A phenylalanine on a helix of the target, an IPExxxVDY family protein from Mesonia, forms the centre of this site, with a tyrosine, lysines and a charged loop nearby. The binder is a 63-residue minibinder that lays two helices against it.

Target sequence: MAVNKLVLDSLVEDDFTLIAIHCSAEVYKVVFNINKLLGLSLKREPTDVDYNYPEGLAFYELYKYYNQSEGCDYYIVSNKCKVKALHLQSNGSLFKNETKRITNLVPEFKNVDCFLKIENTNQVVITKELLQDINKIKEIVTAYQIEVTQIKSIENLIFS

Starting binder, the first baseline: SIAGMTPDELVNFLFDRIMAAEEERARERGEDVARTVARFLNRASPFLIALYRELRRIEAAQQ

The two are predicted to dock like this:
């Protein structure tokens, strides 16, 4: 499928803020504390972000929240997943084995645990107050804004 | 403070206890623990956050 890279970059590059999060706890606990402190209602989506690799499948957890008063969409997505290899058993059923290989949703940022993505933002997410509040969370080692122009795998951050 | 804890400490303590119990339940059922716990988060979080907000309000009114 030939998605026009230029068109795709136009659709997402100017419309969102991306925050990298390094954390010492499970993503769901980070999400809980972000909701608590920022007044958001991020919820786990029933379908993960799925990727097929030559050696198997990877699933990245996705949390979403739409703030109607701001008109902003918020997402938290995991950046790390262990690939699960598929094996065909003699009875024709598929069997999954977890490999030791860790894949990244955004490969150029391998050490990032999850991302906070904010779309349709005007002023709130530009302020360093947001980052100051996020960095107060015990389970967050550090959080910082990534310039969207630095992301080569930007299509992997489109959550429809 | 309640039980010698701030509202933040108490709510995080409750969160940890509840998620640990849900993890154990998921393991007993042979389910994907992380995914099951995260879905349970959707149901439990609003109540815990409401509790947090109320405890903060009570604490502020007493100061």
């Amino acid at each position: 499928m030939a998605v026009n890279k230029l068109v795709l970059d136009s659709l997402v590059e100017d419309d969102f803020t991306l925050i990298a999060i390094h954390c010492s706890a499970e993503v769901y606990k980070v999400v809980f504390n972000i909701n608590k402190l920022l007044g958001l209602s991020l919820k786990r989506e029933p379908t993960d972000v799925d990727y097929n690799y030559p050696e198997g499948l990877a699933f990245y957890e996705l949390y979403k929240y739409y703030n109607q008063s701001e008109g902003c969409d918020y997402y938290i997505v995991s950046n790390k997943c262990k690939v699960k290899a598929l094996h065909l058993q003699s009875n024709g059923s598929l069997f999954k084995n977890e490999t030791k290989r860790i894949t990244n949703l955004v490969p150029e940022f391998k050490n990032v645990d999850c991302f906070l993505k904010i779309e349709n933002t005007n002023q709130v997410v530009i302020t360093k107050e947001l980052l100051q509040d996020i960095n107060k969370i015990k389970e967050i080692v550090t959080a910082y804004q990534i310039e969207v122009t630095q992301i080569k795998s930007i299509e992997n951050l489109i959550f429809s | 403070s309640i039980a010698g804890m701030t509202p933040d400490e108490l709510v995080n303590f409750l969160f940890d206890r509840i998620m640990a119990a849900e993890e154990e339940r998921a393991r007993e059922r042979g389910e994907d623990v992380a995914r099951t716990v995260a879905r349970f988060l959707n149901r439990a979080s609003p109540f815990l956050i409401a509790l947090y907000r109320e405890l903060r309000r009570i604490e502020a009114a007493q100061q």

All structures and outcomes here are computed predictions, not laboratory measurements. Each design modifies the baseline, the best binder so far, and is compared with it.

## Design 1: position 39

The first change is arginine 39 to asparagine, on the binder's second helix, where the arginine hydrogen-bonds to the backbone of target Pro46. It is predicted to be tolerated, with no real gain, and the baseline stays. Asparagine only grazes target Arg44, so the lost bond seems dispensable.

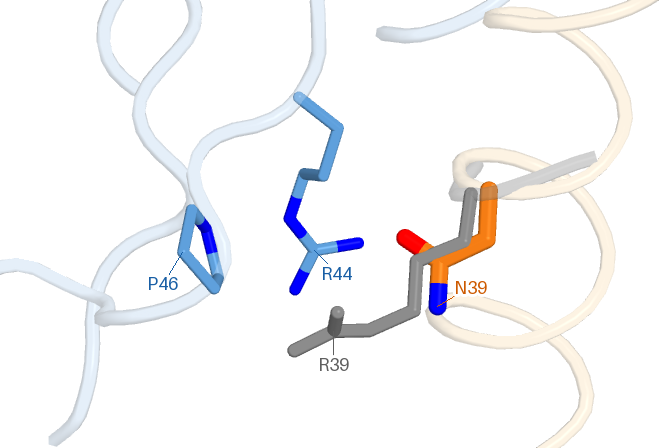
Arginine 39 to asparagine near target Arg44 and Pro46, with the old side chain gray, the new one orange and target residues blue. Here and below, any dashes link polar atoms that lie close in one sampled model; only those that persist from model to model count as bonds in the text.

## Design 2: position 42

Binder Asn42 rests against target Lys43 and Arg44 and hydrogen-bonds to the Arg44 backbone. Changing asparagine 42 to leucine is predicted to be severely damaging. Leucine keeps only the Lys43 contact, and the likely cost is the backbone bond, which a hydrocarbon side chain cannot make.

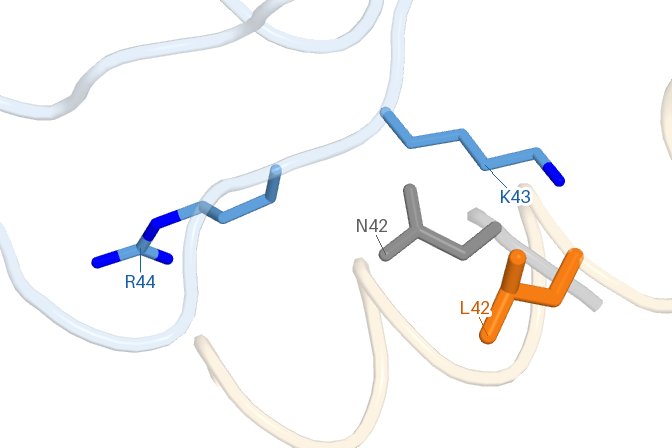
Asparagine 42 to leucine, with target Lys43 and Arg44.

## Design 3: position 49

Next comes isoleucine 49 to glutamine, at a second-helix position that touches target Phe32, Asn35 and Lys36. The prediction is that this is damaging. Glutamine keeps those neighbours and adds a hydrogen bond to the Phe32 backbone, but binder Ser45 loses contact with Phe32. A compact, branched hydrophobe probably fits better.

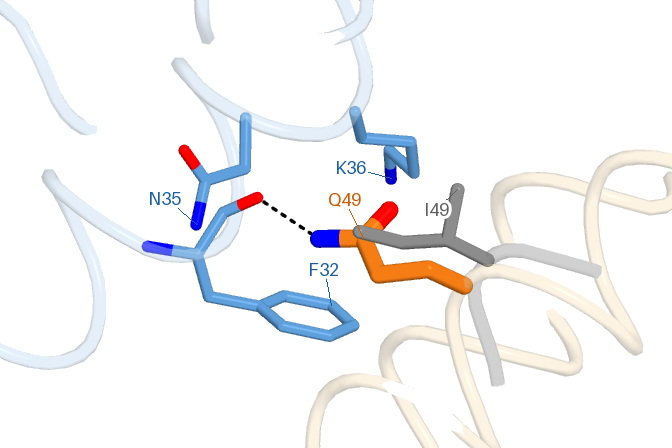
Isoleucine 49 to glutamine, with target Phe32, Asn35 and Lys36.

## Design 4: positions 16, 39 and 53

This design combines aspartate 16 to tryptophan, arginine 39 to lysine and arginine 53 to histidine. The originals form, respectively, a salt bridge with target Lys29 and hydrogen bonds to the backbones of target Pro46 and Lys36.

The set is predicted to be heavily damaging. Tryptophan merely leans on Lys29, lysine finds no lasting partner, and histidine hardly reaches Lys36. Three polar links disappear together, so no single change can be blamed.

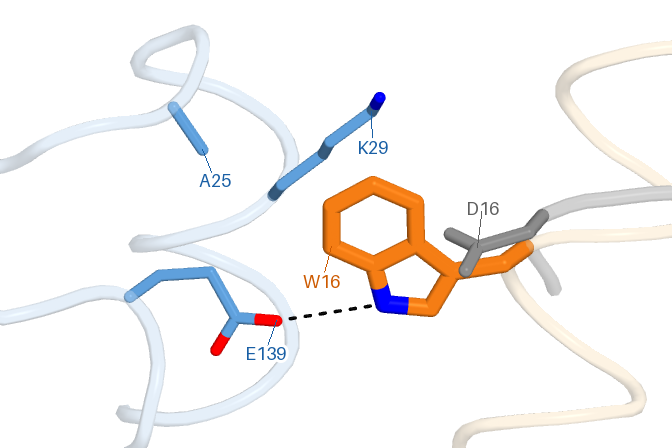
Aspartate 16 to tryptophan, with target Ala25, Lys29 and Glu139.

## Design 5: position 49

Isoleucine 49 to methionine revisits the side chain lying against target Phe32, Asn35 and Lys36. It is predicted to be very damaging. Methionine touches the same residues, yet binder Ser45 again parts from Phe32. Both replacements are longer and lack isoleucine's branch near the backbone, suggesting that shape matters as well as hydrophobicity.

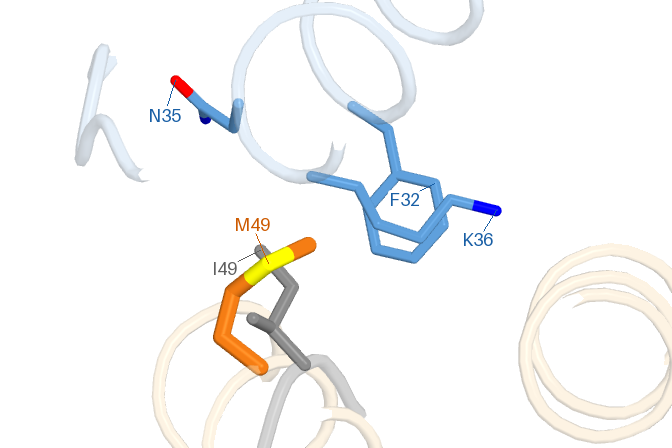
Isoleucine 49 to methionine, with target Phe32, Asn35 and Lys36.

## Design 6: position 45

Binder Ser45 sits against target Phe32. Serine 45 to arginine is predicted to be strongly damaging, and the binder has no reliable placement. A long, positive side chain may be hard to accommodate near the target's lysines.

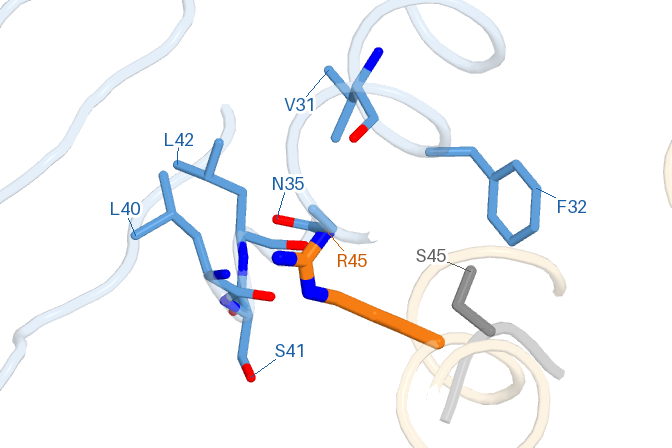
Serine 45 to arginine, overlaid on the baseline pose near target Phe32 and Asn35.

## Design 7: position 15

On the first helix, phenylalanine 15 to leucine replaces a ring that contacts target Tyr28, Lys29 and Phe32. This is predicted to be advantageous and becomes the baseline. Leucine keeps those contacts, while binder Asn12 and Asp16 now pack against Lys29. The smaller side chain may let the helix settle there, although binder Glu23 and Val37 lose hold of Tyr28.

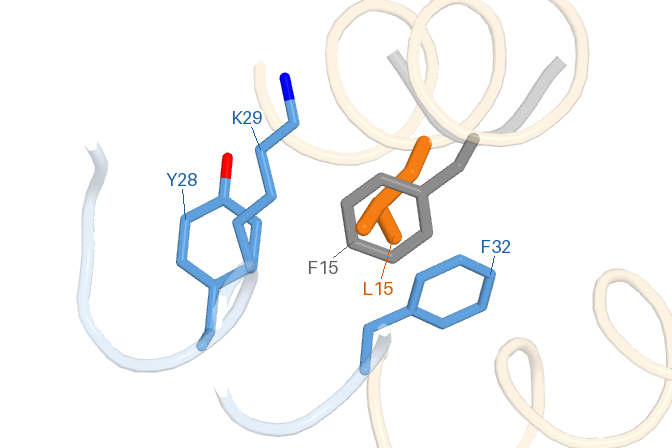
Phenylalanine 15 to leucine, with target Tyr28, Lys29 and Phe32.

## Design 8: position 42

Asparagine 42 to lysine replaces the amide that touches target Lys43 and bonds to the backbone of target Arg44. The change is predicted to be deeply damaging, leaving no dependable pose. Like leucine, lysine lacks the short amide that seems to suit this loop, and it also brings positive charge to two positive residues.

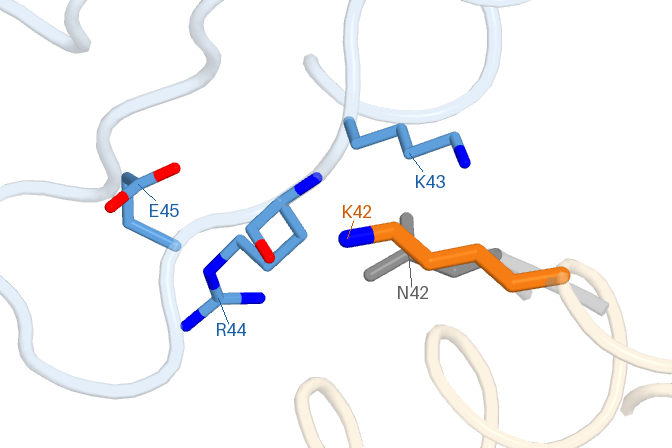
Asparagine 42 to lysine, overlaid on the baseline pose near target Lys43, Arg44 and Glu45.

## Design 9: position 45

Binder Ser45 now only brushes target Phe32. Serine 45 to glutamate is predicted to be tolerated, and the baseline is unchanged. Glutamate packs against Phe32, hydrogen-bonds to target Asn35 and forms a salt bridge with target Lys43, though first-helix losses may offset this. Since a fairly long acid fits, arginine's charge was plausibly part of its problem.

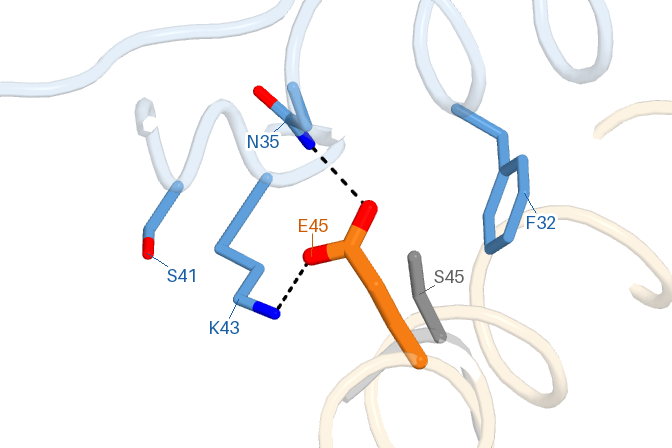
Serine 45 to glutamate, with target Phe32, Asn35 and Lys43.

## Design 10: positions 11, 34 and 45

Here the changes are valine 11 to threonine, alanine 34 to proline and serine 45 to threonine. The valine rests on target Phe32, the serine skims it, and the alanine has no regular partner.

Together they are predicted to be advantageous, and all enter the baseline. Both threonines contact Phe32, the proline meets target Tyr28, and binder Glu23 regains its hydrogen bond to Tyr28. Better coverage of the rings may explain the gain, but credit cannot be divided.

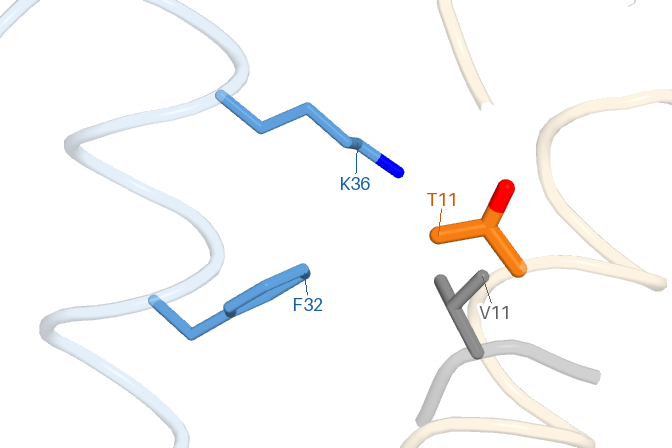
Valine 11 to threonine, with target Phe32 and Lys36.

## Design 11: position 23

Binder Glu23, on the first helix, hydrogen-bonds to target Tyr28. Glutamate 23 to arginine is predicted to be highly damaging, and the complex has no well-defined arrangement. Replacing a hydrogen-bond acceptor with a larger, positive donor probably suits this spot poorly.

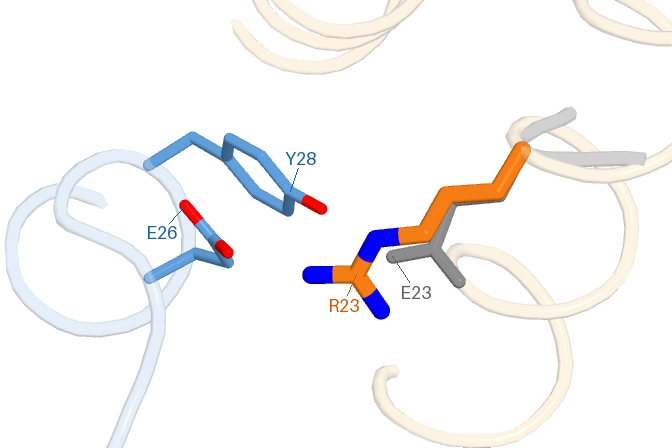
Glutamate 23 to arginine, overlaid on the baseline pose near target Glu26 and Tyr28.

## Design 12: position 23

Glutamate 23 to aspartate shortens the acid that bonds to target Tyr28. This is predicted to be damaging, though less so than arginine. Aspartate makes no lasting target contact, which suggests that reach matters as well as charge.

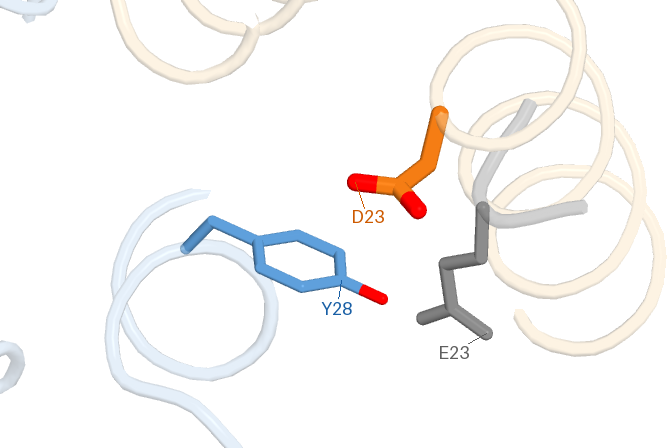
Glutamate 23 to aspartate, with target Tyr28.

## Design 13: positions 23, 35 and 41

This design joins glutamate 23 to serine, arginine 35 to glutamate and leucine 41 to proline. Binder Glu23 and Leu41 both touch target Tyr28. Binder Arg35 lies near target Arg44, bonds to the backbone of target Pro46 and forms a salt bridge with target Asp48.

The combination is predicted to be severely damaging, with no trustworthy pose. Serine may fall short of Tyr28, glutamate may repel Asp48, and proline may kink the second helix, but these effects cannot be separated.

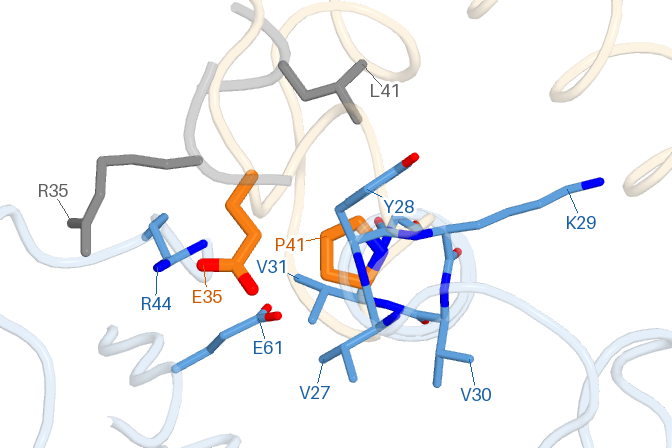
Arginine 35 to glutamate and leucine 41 to proline, overlaid on the baseline pose near target Tyr28, Phe32 and Arg44.

## Design 14: position 38

Binder Ala38 nestles against target Arg44 and Tyr63. Alanine 38 to leucine is predicted to be very damaging. No convincing complex emerges, most likely because the space is too tight for leucine.

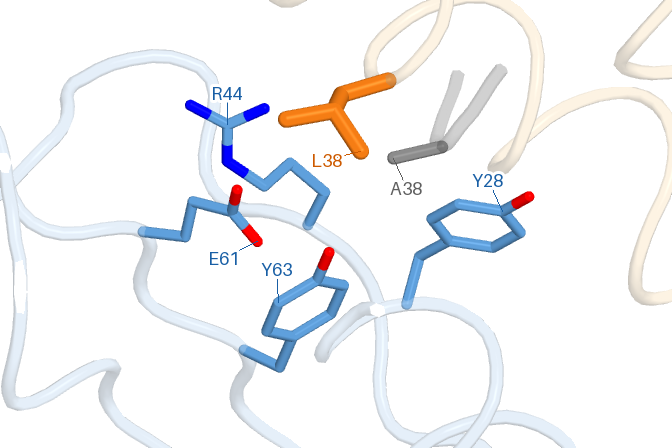
Alanine 38 to leucine, with target Tyr28, Arg44 and Tyr63.

## Design 15: position 19

Methionine 19 to glutamine alters a first-helix residue spanning target Tyr28 and Lys29. The predicted effect is strongly damaging. Glutamine touches only Tyr28, which loses its contacts with binder Glu23 and Val37. Methionine's nonpolar chain may help hold this cluster together.

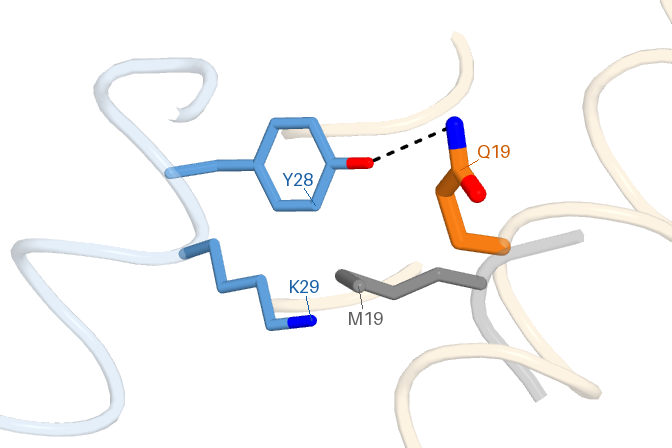
Methionine 19 to glutamine, with target Tyr28 and Lys29.

## Design 16: position 38

Alanine 38 to serine adds a hydroxyl where the binder meets target Arg44 and Tyr63. It is predicted to be tolerated, without displacing the baseline. Serine keeps both contacts and hydrogen-bonds to Arg44. Small size appears to count for more than polarity.

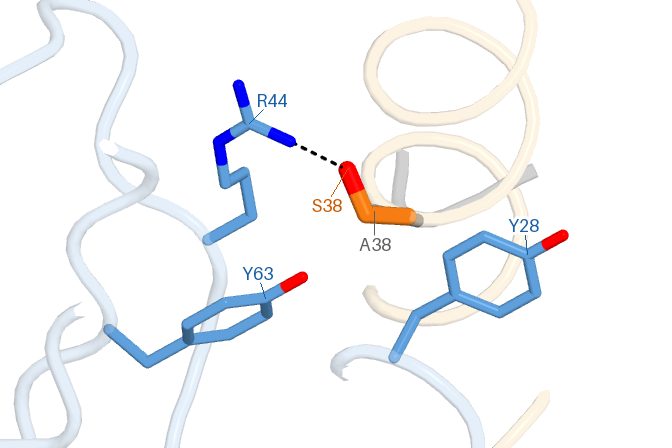
Alanine 38 to serine, with target Tyr28, Arg44 and Tyr63.

## Design 17: positions 16, 19 and 38

The changes are aspartate 16 to glutamine, methionine 19 to tyrosine and alanine 38 to valine. The aspartate pairs with target Lys29, the methionine covers target Tyr28 and Lys29, and the alanine touches target Arg44 and Tyr63.

Jointly they are predicted to be heavily damaging, and the binder's placement becomes uncertain. Crowding at position 38 would match the leucine result, but the lost charge or the bulky tyrosine could also be responsible.

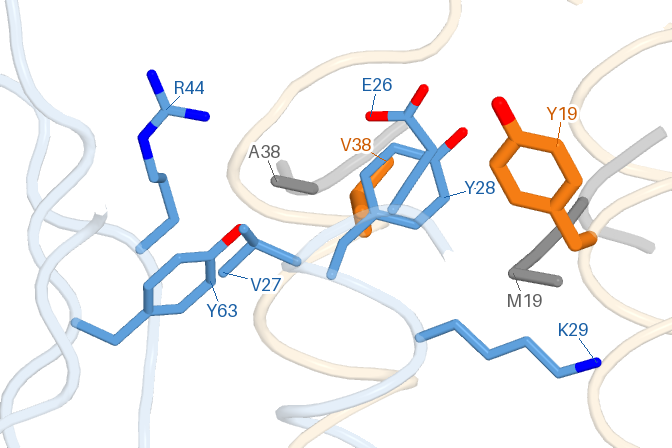
Alanine 38 to valine and methionine 19 to tyrosine, overlaid on the baseline pose near target Tyr28, Lys29, Arg44 and Tyr63.

## Design 18: position 39

In the current baseline, binder Arg39 has no persistent target contact. Arginine 39 to glutamate is predicted to be advantageous and is kept. Glutamate has no steady target partner either, but binder Arg35 now packs against target Arg44 and Pro46 and adds a bond to the backbone of target Glu45. An acid one helical turn away may steady Arg35, which neutral asparagine would do less well.

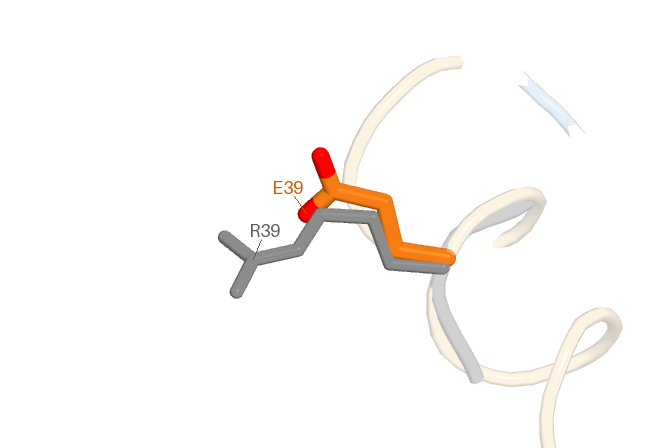
Arginine 39 to glutamate, with no target residue close enough to be drawn.

## What the target favors

The best binder is design 18: SIAGMTPDELTNFLLDRIMAAEEERARERGEDVPRTVAEFLNRATPFLIALYRELRRIEAAQQ

It carries Thr11, Leu15, Pro34, Glu39 and Thr45 as its changes. It is predicted to be far more favorable than the start, with a confidently modelled interface.

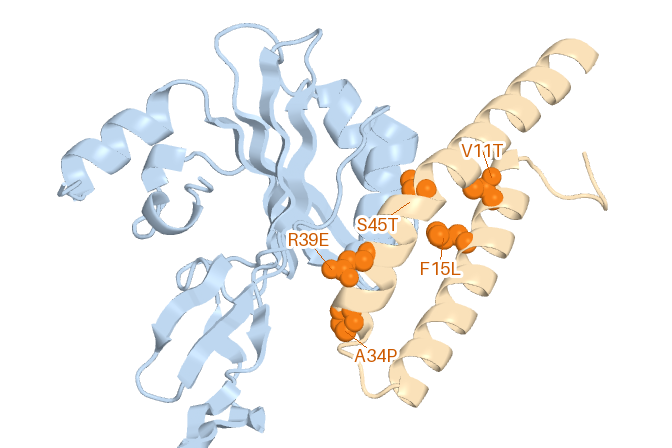
The final complex, with the target pale blue, the binder pale orange and the changed side chains as orange spheres.

The predictions favor modestly sized side chains around target Phe32: leucine at binder position 15 and isoleucine at 49, accompanied by Thr11, Thr45 and Leu48. At target Tyr28 they favor binder Met19 and the full reach of Glu23, with Pro34, Val37 and Leu41 packed alongside. Binder Asp8 and Asp16 pair with target Lys36 and Lys29, though neither is tested alone.

Along the target's loop, the predictions favor asparagine at binder position 42, alanine or serine at 38, and glutamate at 39 beside Arg35. They disfavor bulk at 38, longer unbranched chains at 49, glutamine at 19, aspartate at 23, leucine at 42, and positive side chains at 23, 42 and 45.